# A nanobody against an acidic site on a Staphylococcus phage protein

The site on this Staphylococcus phage protein posed a problem of mixed chemistry: a run of acidic side chains lay beside methionines, tyrosines and exposed amides. Covering such a surface strips water from charged and polar groups, a cost that a binder has to repay with new interactions.

Target sequence: MNTDTLCRMLMEEDYQFTDEGYEIVVSLYGKEVVIKDDTTVYEMIYDDVKKIAYDVTDVMIELQNVTPN

Starting nanobody (VHH): QVQLQESGGGLVQAGGSLTLSCAVSGLTSSLRAVGWFRQAPGKEREFVAAIRLRIGVPYYTDSVKGRFTISRDNAKNTVFLQMNSLKPEDTAVYYCAAMRRGKQRPVLDPDSYDYWGQGTQVTVSS

Backbone model:
Amino acid sequence: MNTDTLCRMLMEEDYQFTDEGYEIVVSLYGKEVVIKDDTTVYEMIYDDVKKIAYDVTDVMIELQNVTPN
Amino acid sequence: QVQLQESGGGLVQAGGSLTLSCAVSGLTSSLRAVGWFRQAPGKEREFVAAIRLRIGVPYYTDSVKGRFTISRDNAKNTVFLQMNSLKPEDTAVYYCAAMRRGKQRPVLDPDSYDYWGQGTQVTVSS
Repeated sequence: MNTDTLCRMLMEEDYQFTDEGYEIVVSLYGKEVVIKDDTTVYEMIYDDVKKIAYDVTDVMIELQNVTPN
Repeated sequence: QVQLQESGGGLVQAGGSLTLSCAVSGLTSSLRAVGWFRQAPGKEREFVAAIRLRIGVPYYTDSVKGRFTISRDNAKNTVFLQMNSLKPEDTAVYYCAAMRRGKQRPVLDPDSYDYWGQGTQVTVSS
């Protein structure tokens, strides 16, 4: 997966995040969205569910599904 | 300091197509996203689509996925909503709206948007 591109897009869109090596943690609406590079996919964990993203564009789209409540 | 002007609305038969335009002027570098909302008589304004201006990532409400495409021109002054396979339930006043950069706000929420156009009527007849 292209984790450098993911971080660049997160920065371009003014997301608050930390790169913790094996995962990226995005702070959004008082929640944490954990993004794990699982070699062929990203696993995104928030609100006690797991979503699969197949590329960086899918991650950016899925972040728009995260809600404040 | 940002102005939005919609155009391209009109009357179309079901199954037809229309392209809406949103001309964006003023301090456009301060904007995160441009979105389209619609409001039918007696209903609340609802989200249709948005595009993040710097990364080009679109987002659509479920009822328009596969039928509508949001895009932006190379000059980055105009956002388009291509509406295909139109249905009578798509009949509404369509508004474009712009969200400023800064703290993240949900793209589907009309309260996230700081600037609004005047609206353009789309009427889809059976």

All structures and outcomes described here were computed, and none was confirmed by experiment. Residues are numbered sequentially along each chain, without an antibody numbering scheme.

In the starting model, binder residues Arg32, Arg52, Arg54 and Arg101, spread over the three binding loops (CDRs), formed salt bridges with the target's acidic stretch of Glu12, Glu13 and Asp14. CDR2 also lay against the target helix bearing Met60, Ile61 and Gln64, while CDR3 reached Leu28, Tyr29 and Gln64.

## CDR2 and the acidic stretch

The first variant combined R52S and P58T in CDR2 with K103P and P106T in CDR3, and was predicted to strengthen binding. Binder Arg52 had formed a salt bridge with target Glu13 and hydrogen bonds with Tyr15 and Gln64, whereas serine only hydrogen-bonded to Glu13. Binder Arg32 switched its salt bridge from Asp14 to Glu13, and the backbone of binder Gly102 gained a hydrogen bond to Asp14.

At position 106, proline's contacts with target Tyr29 and Pro68 gave way to a hydrogen bond between threonine and Gln64. The new Thr58 and Pro103 only grazed the target, and binder Val57 lost contact with Met60 and Ile61. This comparison could not apportion credit, and all four substitutions were carried forward as the best design so far.

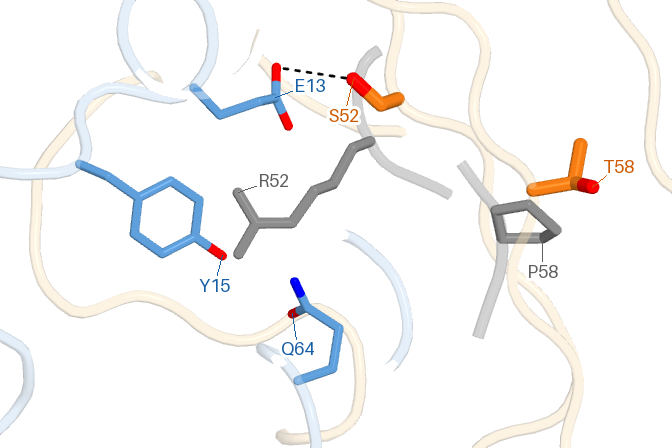
R52S and P58T, with the old side chains in gray, the new ones in orange and target residues Glu13, Tyr15 and Gln64 in blue. Dashes in these pictures mark polar contacts in a single prediction; the description keeps to bonds found in a majority of the models.

The reversion S52R gave a large predicted loss. Serine had hydrogen-bonded to target Glu13, but with arginine restored the nanobody could not be placed reliably on the target. Since the starting design had accommodated arginine, the preference for serine probably depended on the accompanying substitutions.

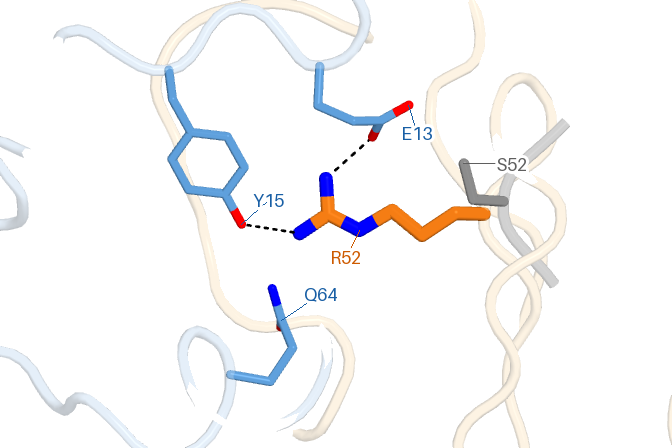
S52R beside target Glu13, Tyr15 and Gln64.

S52H was predicted to be strongly deleterious. It too yielded no dependable model of the complex. Together with the arginine result, this suggested that a small hydroxyl group now suited the space beside target Glu13 better than a bulky side chain, even one able to donate hydrogen bonds.

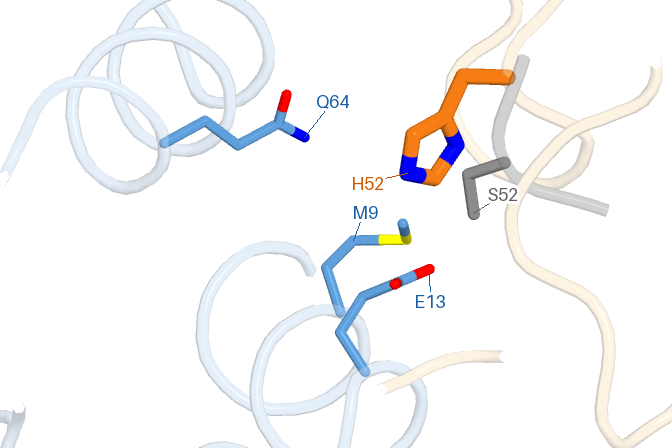
S52H with target Met9, Glu13 and Gln64.

Combining S52R, I55D, G102N and T106I was predicted to weaken binding greatly. The binding mode was uncertain, so the new contacts could not be assigned. Binder Ile55 had rested against target Met9, Glu12, Glu13 and Met60, where aspartate would be expected to sacrifice nonpolar contact and meet like charges. However, S52R alone had already produced a large loss.

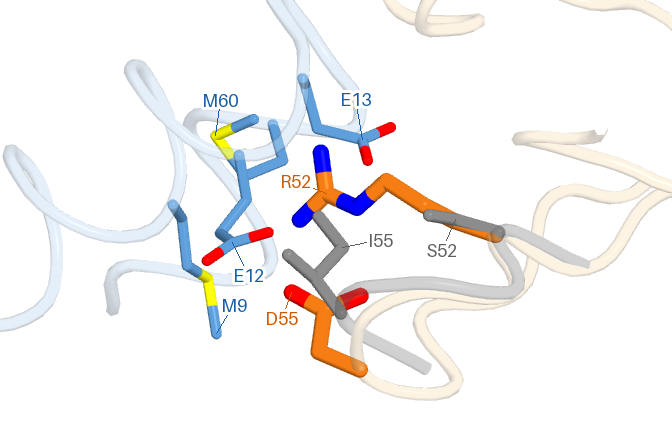
I55D and S52R near target Met9, Glu12, Glu13 and Met60, with the variant superimposed on the earlier design's pose.

The CDR2 substitution R54N produced a predicted loss. Both arginine and asparagine made only marginal contact with target Glu12 and Glu13, but the salt bridge between binder Arg32 and Glu13 disappeared. A positive charge near the acidic stretch may have helped at a distance.

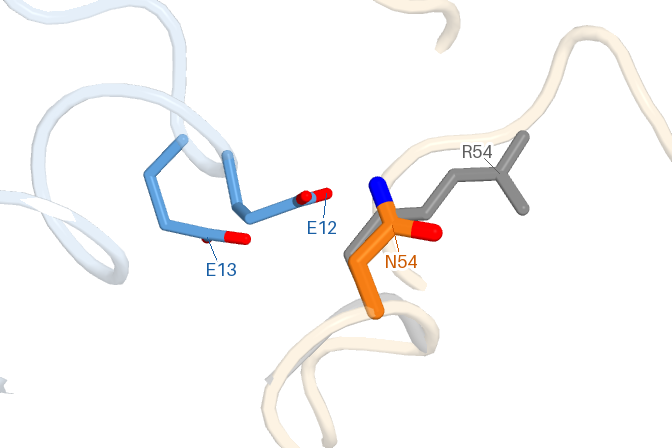
R54N next to target Glu12 and Glu13.

A variant carrying R32K, S52L, P103E and V107I was predicted to be deleterious. In CDR1, lysine kept the salt bridge to target Glu13 but lacked arginine's packing and its hydrogen bond to that residue's backbone. Leu52 touched Glu13 without serine's hydrogen bond, Glu103 found no stable partner, and Ile107 reproduced valine's contacts with target Gln64.

Binder Arg101 and Gly102 lost their bonds to target Asp14, and new interactions, including a salt bridge from binder Arg54 to Asp14, apparently did not compensate. No single substitution could be held responsible.

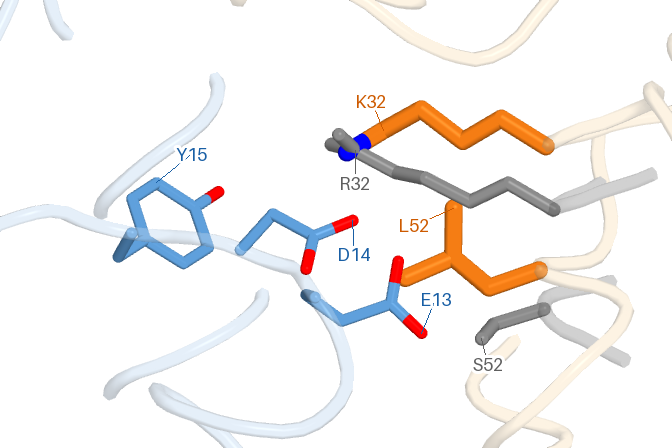
R32K and S52L with target Glu13, Asp14 and Tyr15.

## CDR2 and CDR3 around Glu13 and Gln64

For G102W in CDR3, the predicted result was weaker binding. Glycine's backbone hydrogen bond to target Asp14 was replaced by tryptophan contacts with Glu13, Tyr15 and Gln64. Although binder Val57 regained contact with Ile61, binder Arg32 lost its packing and backbone bond with Glu13, and binder Leu108 left Gln64. The indole ring seemed to displace interactions worth more than those it added.

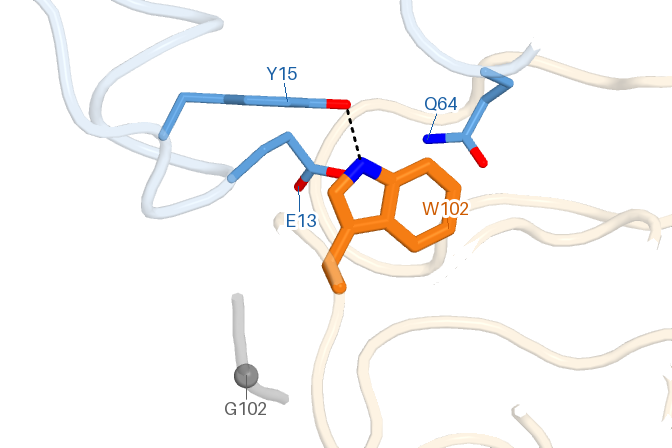
G102W among target Glu13, Tyr15 and Gln64, with the old binder superimposed on the new pose.

R54W in CDR2 led to a large predicted loss. Arginine had only skirted target Glu12 and Glu13, yet the tryptophan variant had no reliable placement. Those slight contacts did not explain the size of the effect, although both replacements at this position removed a positive charge.

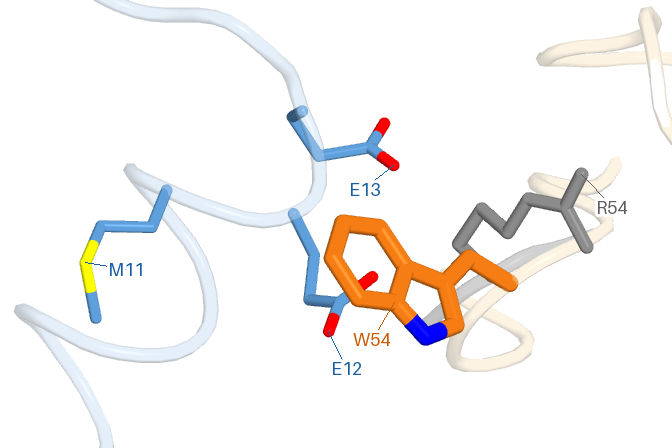
R54W near target Met11, Glu12 and Glu13, with the variant overlaid on the earlier design's pose.

In CDR3, V107D was predicted to weaken binding. Aspartate preserved valine's packing and backbone hydrogen bond with target Gln64, but brought a negative charge close to Glu13. Binder Arg32 lost its hydrogen bond to the Glu13 backbone, Gly102 lost its bond to Asp14, and Gln104 exchanged the target's Tyr29 backbone for Tyr15. Repulsion between carboxylates plausibly disturbed this network.

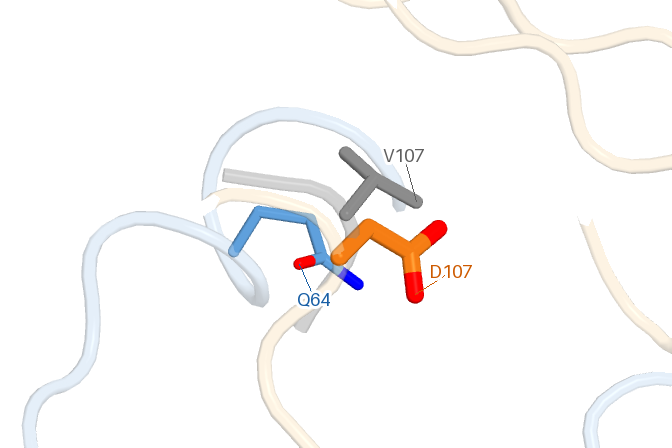
V107D beside target Gln64.

The neighbouring substitution T106R was predicted to be neutral. Threonine had hydrogen-bonded to target Gln64, while arginine bonded to that residue's backbone and lay against Tyr29. The exchange appeared roughly even, and the best design so far kept threonine.

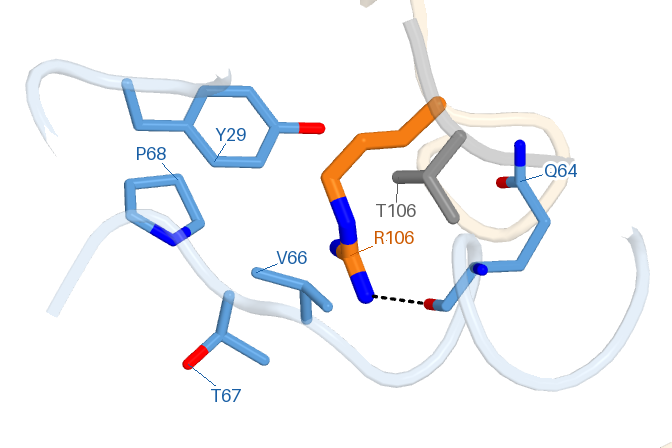
T106R with target Tyr29, Gln64, Val66, Thr67 and Pro68.

Together, R32K, S52R, P103E and L108R were predicted to be strongly deleterious. They altered binder residues that had engaged target Glu13 (Arg32 and Ser52) and Gln64 (Leu108), and no trustworthy arrangement emerged. Because S52R could have accounted for the outcome by itself, little could be inferred about the other substitutions.

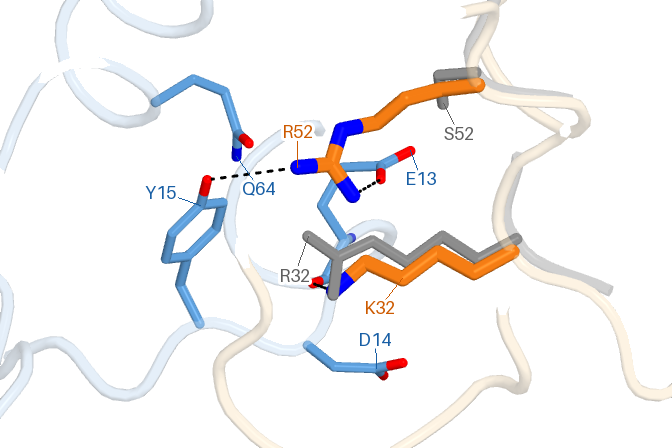
R32K and S52R beside target Glu13, Asp14, Tyr15 and Gln64.

Y59F, R101G, G102V and P103F jointly gave a large predicted loss. Binder Tyr59 had contacted target Ile61 and Gln64, while Arg101 and Gly102 had held Asp14, with Pro103 nearby. The new complex was too uncertain to interpret. Removal of the Arg101 salt bridge and reshaping of CDR3 were possible causes, but neither was isolated.

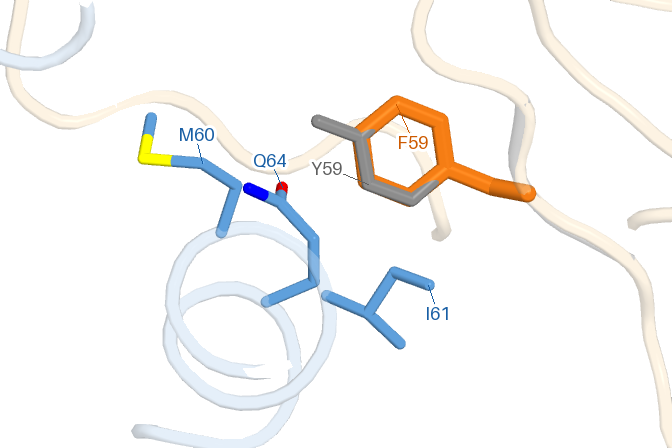
Y59F near target Met60, Ile61 and Gln64, with the variant overlaid on the earlier design's pose.

## CDR3 at Tyr29 and CDR1 at Glu13

D109N in CDR3 was predicted to be beneficial. Aspartate had made no persistent target contact, whereas asparagine hydrogen-bonded to Tyr29. Elsewhere in the loop, Arg101 gained packing against target Asp14, and Pro103 and Gln104 engaged target Gln16. Replacing a carboxylate with a similarly sized neutral amide may have let CDR3 settle closer to this acidic protein. The variant became the best design so far.

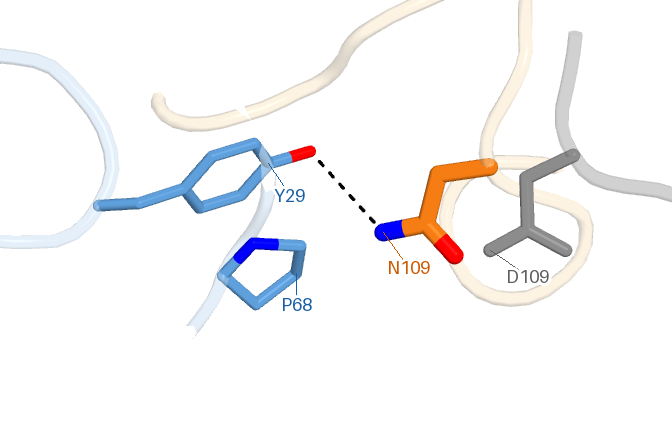
D109N with target Tyr29 and Pro68.

R32N in CDR1 was predicted to weaken binding sharply. Arginine had lain along target Glu13, paired with its charge, and hydrogen-bonded to its backbone and to Tyr15. Asparagine offered only a hydrogen bond to Glu13, and CDR3 also lost contacts with target Asp14 and Gln16. Arginine's reach and guanidinium group thus appeared to support the interface beyond its immediate partners.

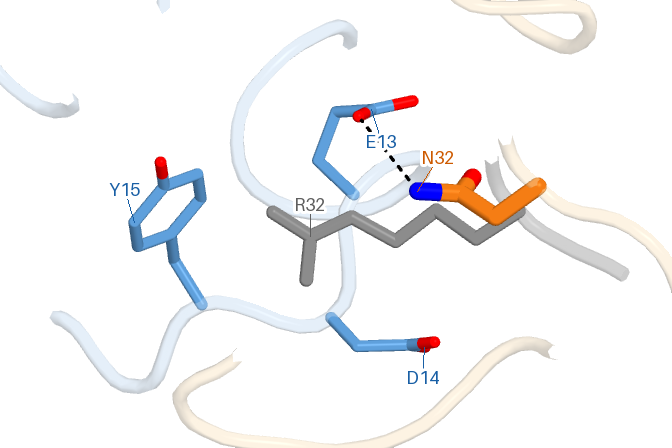
R32N beside target Glu13, Asp14 and Tyr15.

The CDR3 combination P103R, T106L, L108R and D111N resulted in a predicted loss. In the best design so far, Thr106 contacted target Leu28, Tyr29 and Gln64 and hydrogen-bonded to Tyr29; leucine retained only packing against Tyr29. Arg103 lacked proline's contact with target Gln16, and binder Gln104 lost its bonds to Gln16 and the Ser27 backbone.

Arg108 traded leucine's packing against target Gln64 for hydrogen bonds to the Gln64 backbone and Asn65, while position 111 remained without a stable partner. The new bonds seemed insufficient to offset the losses, though individual contributions could not be separated.

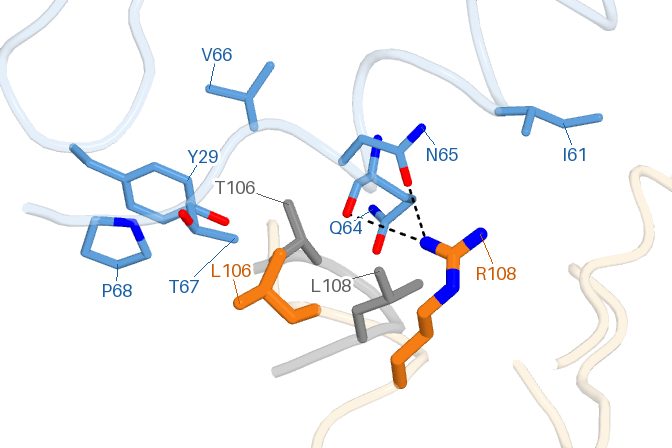
T106L and L108R with target Tyr29, Ile61 and the stretch from Gln64 to Pro68.

R105K, also in CDR3, brought a predicted gain. Lysine, like arginine, only brushed target Tyr15, Leu28 and Tyr29, so the contacts offered no explanation. The substitution was retained.

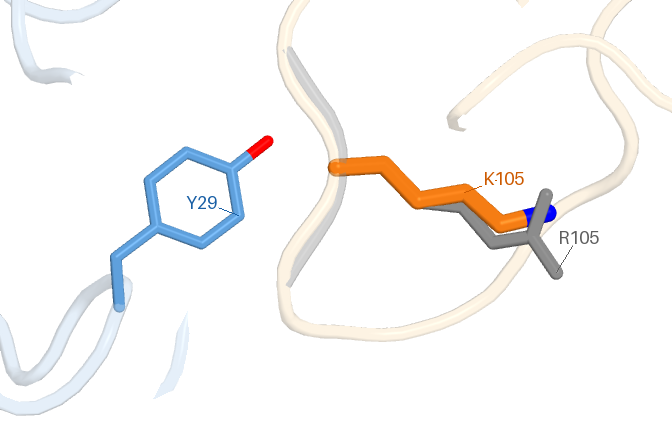
R105K beside target Tyr29.

## The interface as a whole

The best design overall carried R52S, P58T, K103P, R105K, P106T and D109N. Its interface was modelled with confidence and represented a large predicted gain over the starting nanobody.

Final sequence: QVQLQESGGGLVQAGGSLTLSCAVSGLTSSLRAVGWFRQAPGKEREFVAAISLRIGVTYYTDSVKGRFTISRDNAKNTVFLQMNSLKPEDTAVYYCAAMRRGPQKTVLNPDSYDYWGQGTQVTVSS

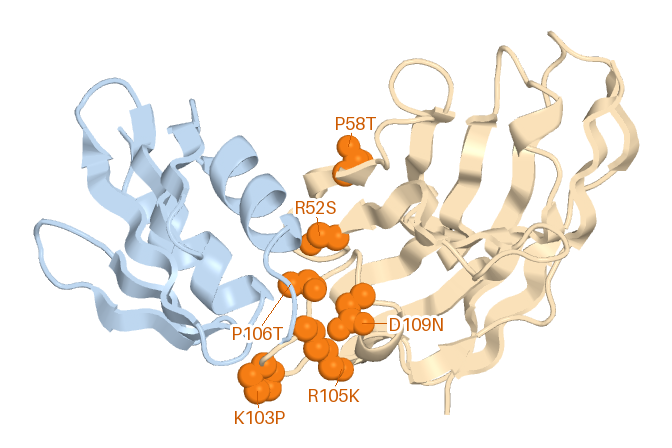
The final complex, with the target in pale blue, the binder in pale orange and side chains that differ from the start as orange spheres.

At the target's acidic stretch, the predictions favored well-placed arginines with small neighbours. Binder Arg32 and Ser52 held Glu13, while Arg101 and the Gly102 backbone held Asp14. Arginine was also preferred at position 54 despite little direct contact. Nonpolar and aromatic binder residues covered the helices, with Ile55 against Met9 and Met60, Val57 against Thr57, and Tyr59, Val107 and Leu108 around Gln64, although most of these were never varied alone.

Toward target Gln16 and Tyr29, the favored design used uncharged CDR3 residues: Pro103 for packing, and Gln104, Thr106 and Asn109 for hydrogen bonds. Position 106 had also tolerated arginine in an earlier background. The predictions argued against shortening Arg32, placing bulky side chains at positions 52 or 102, removing the charge at 54, and having aspartate at 107 or 109.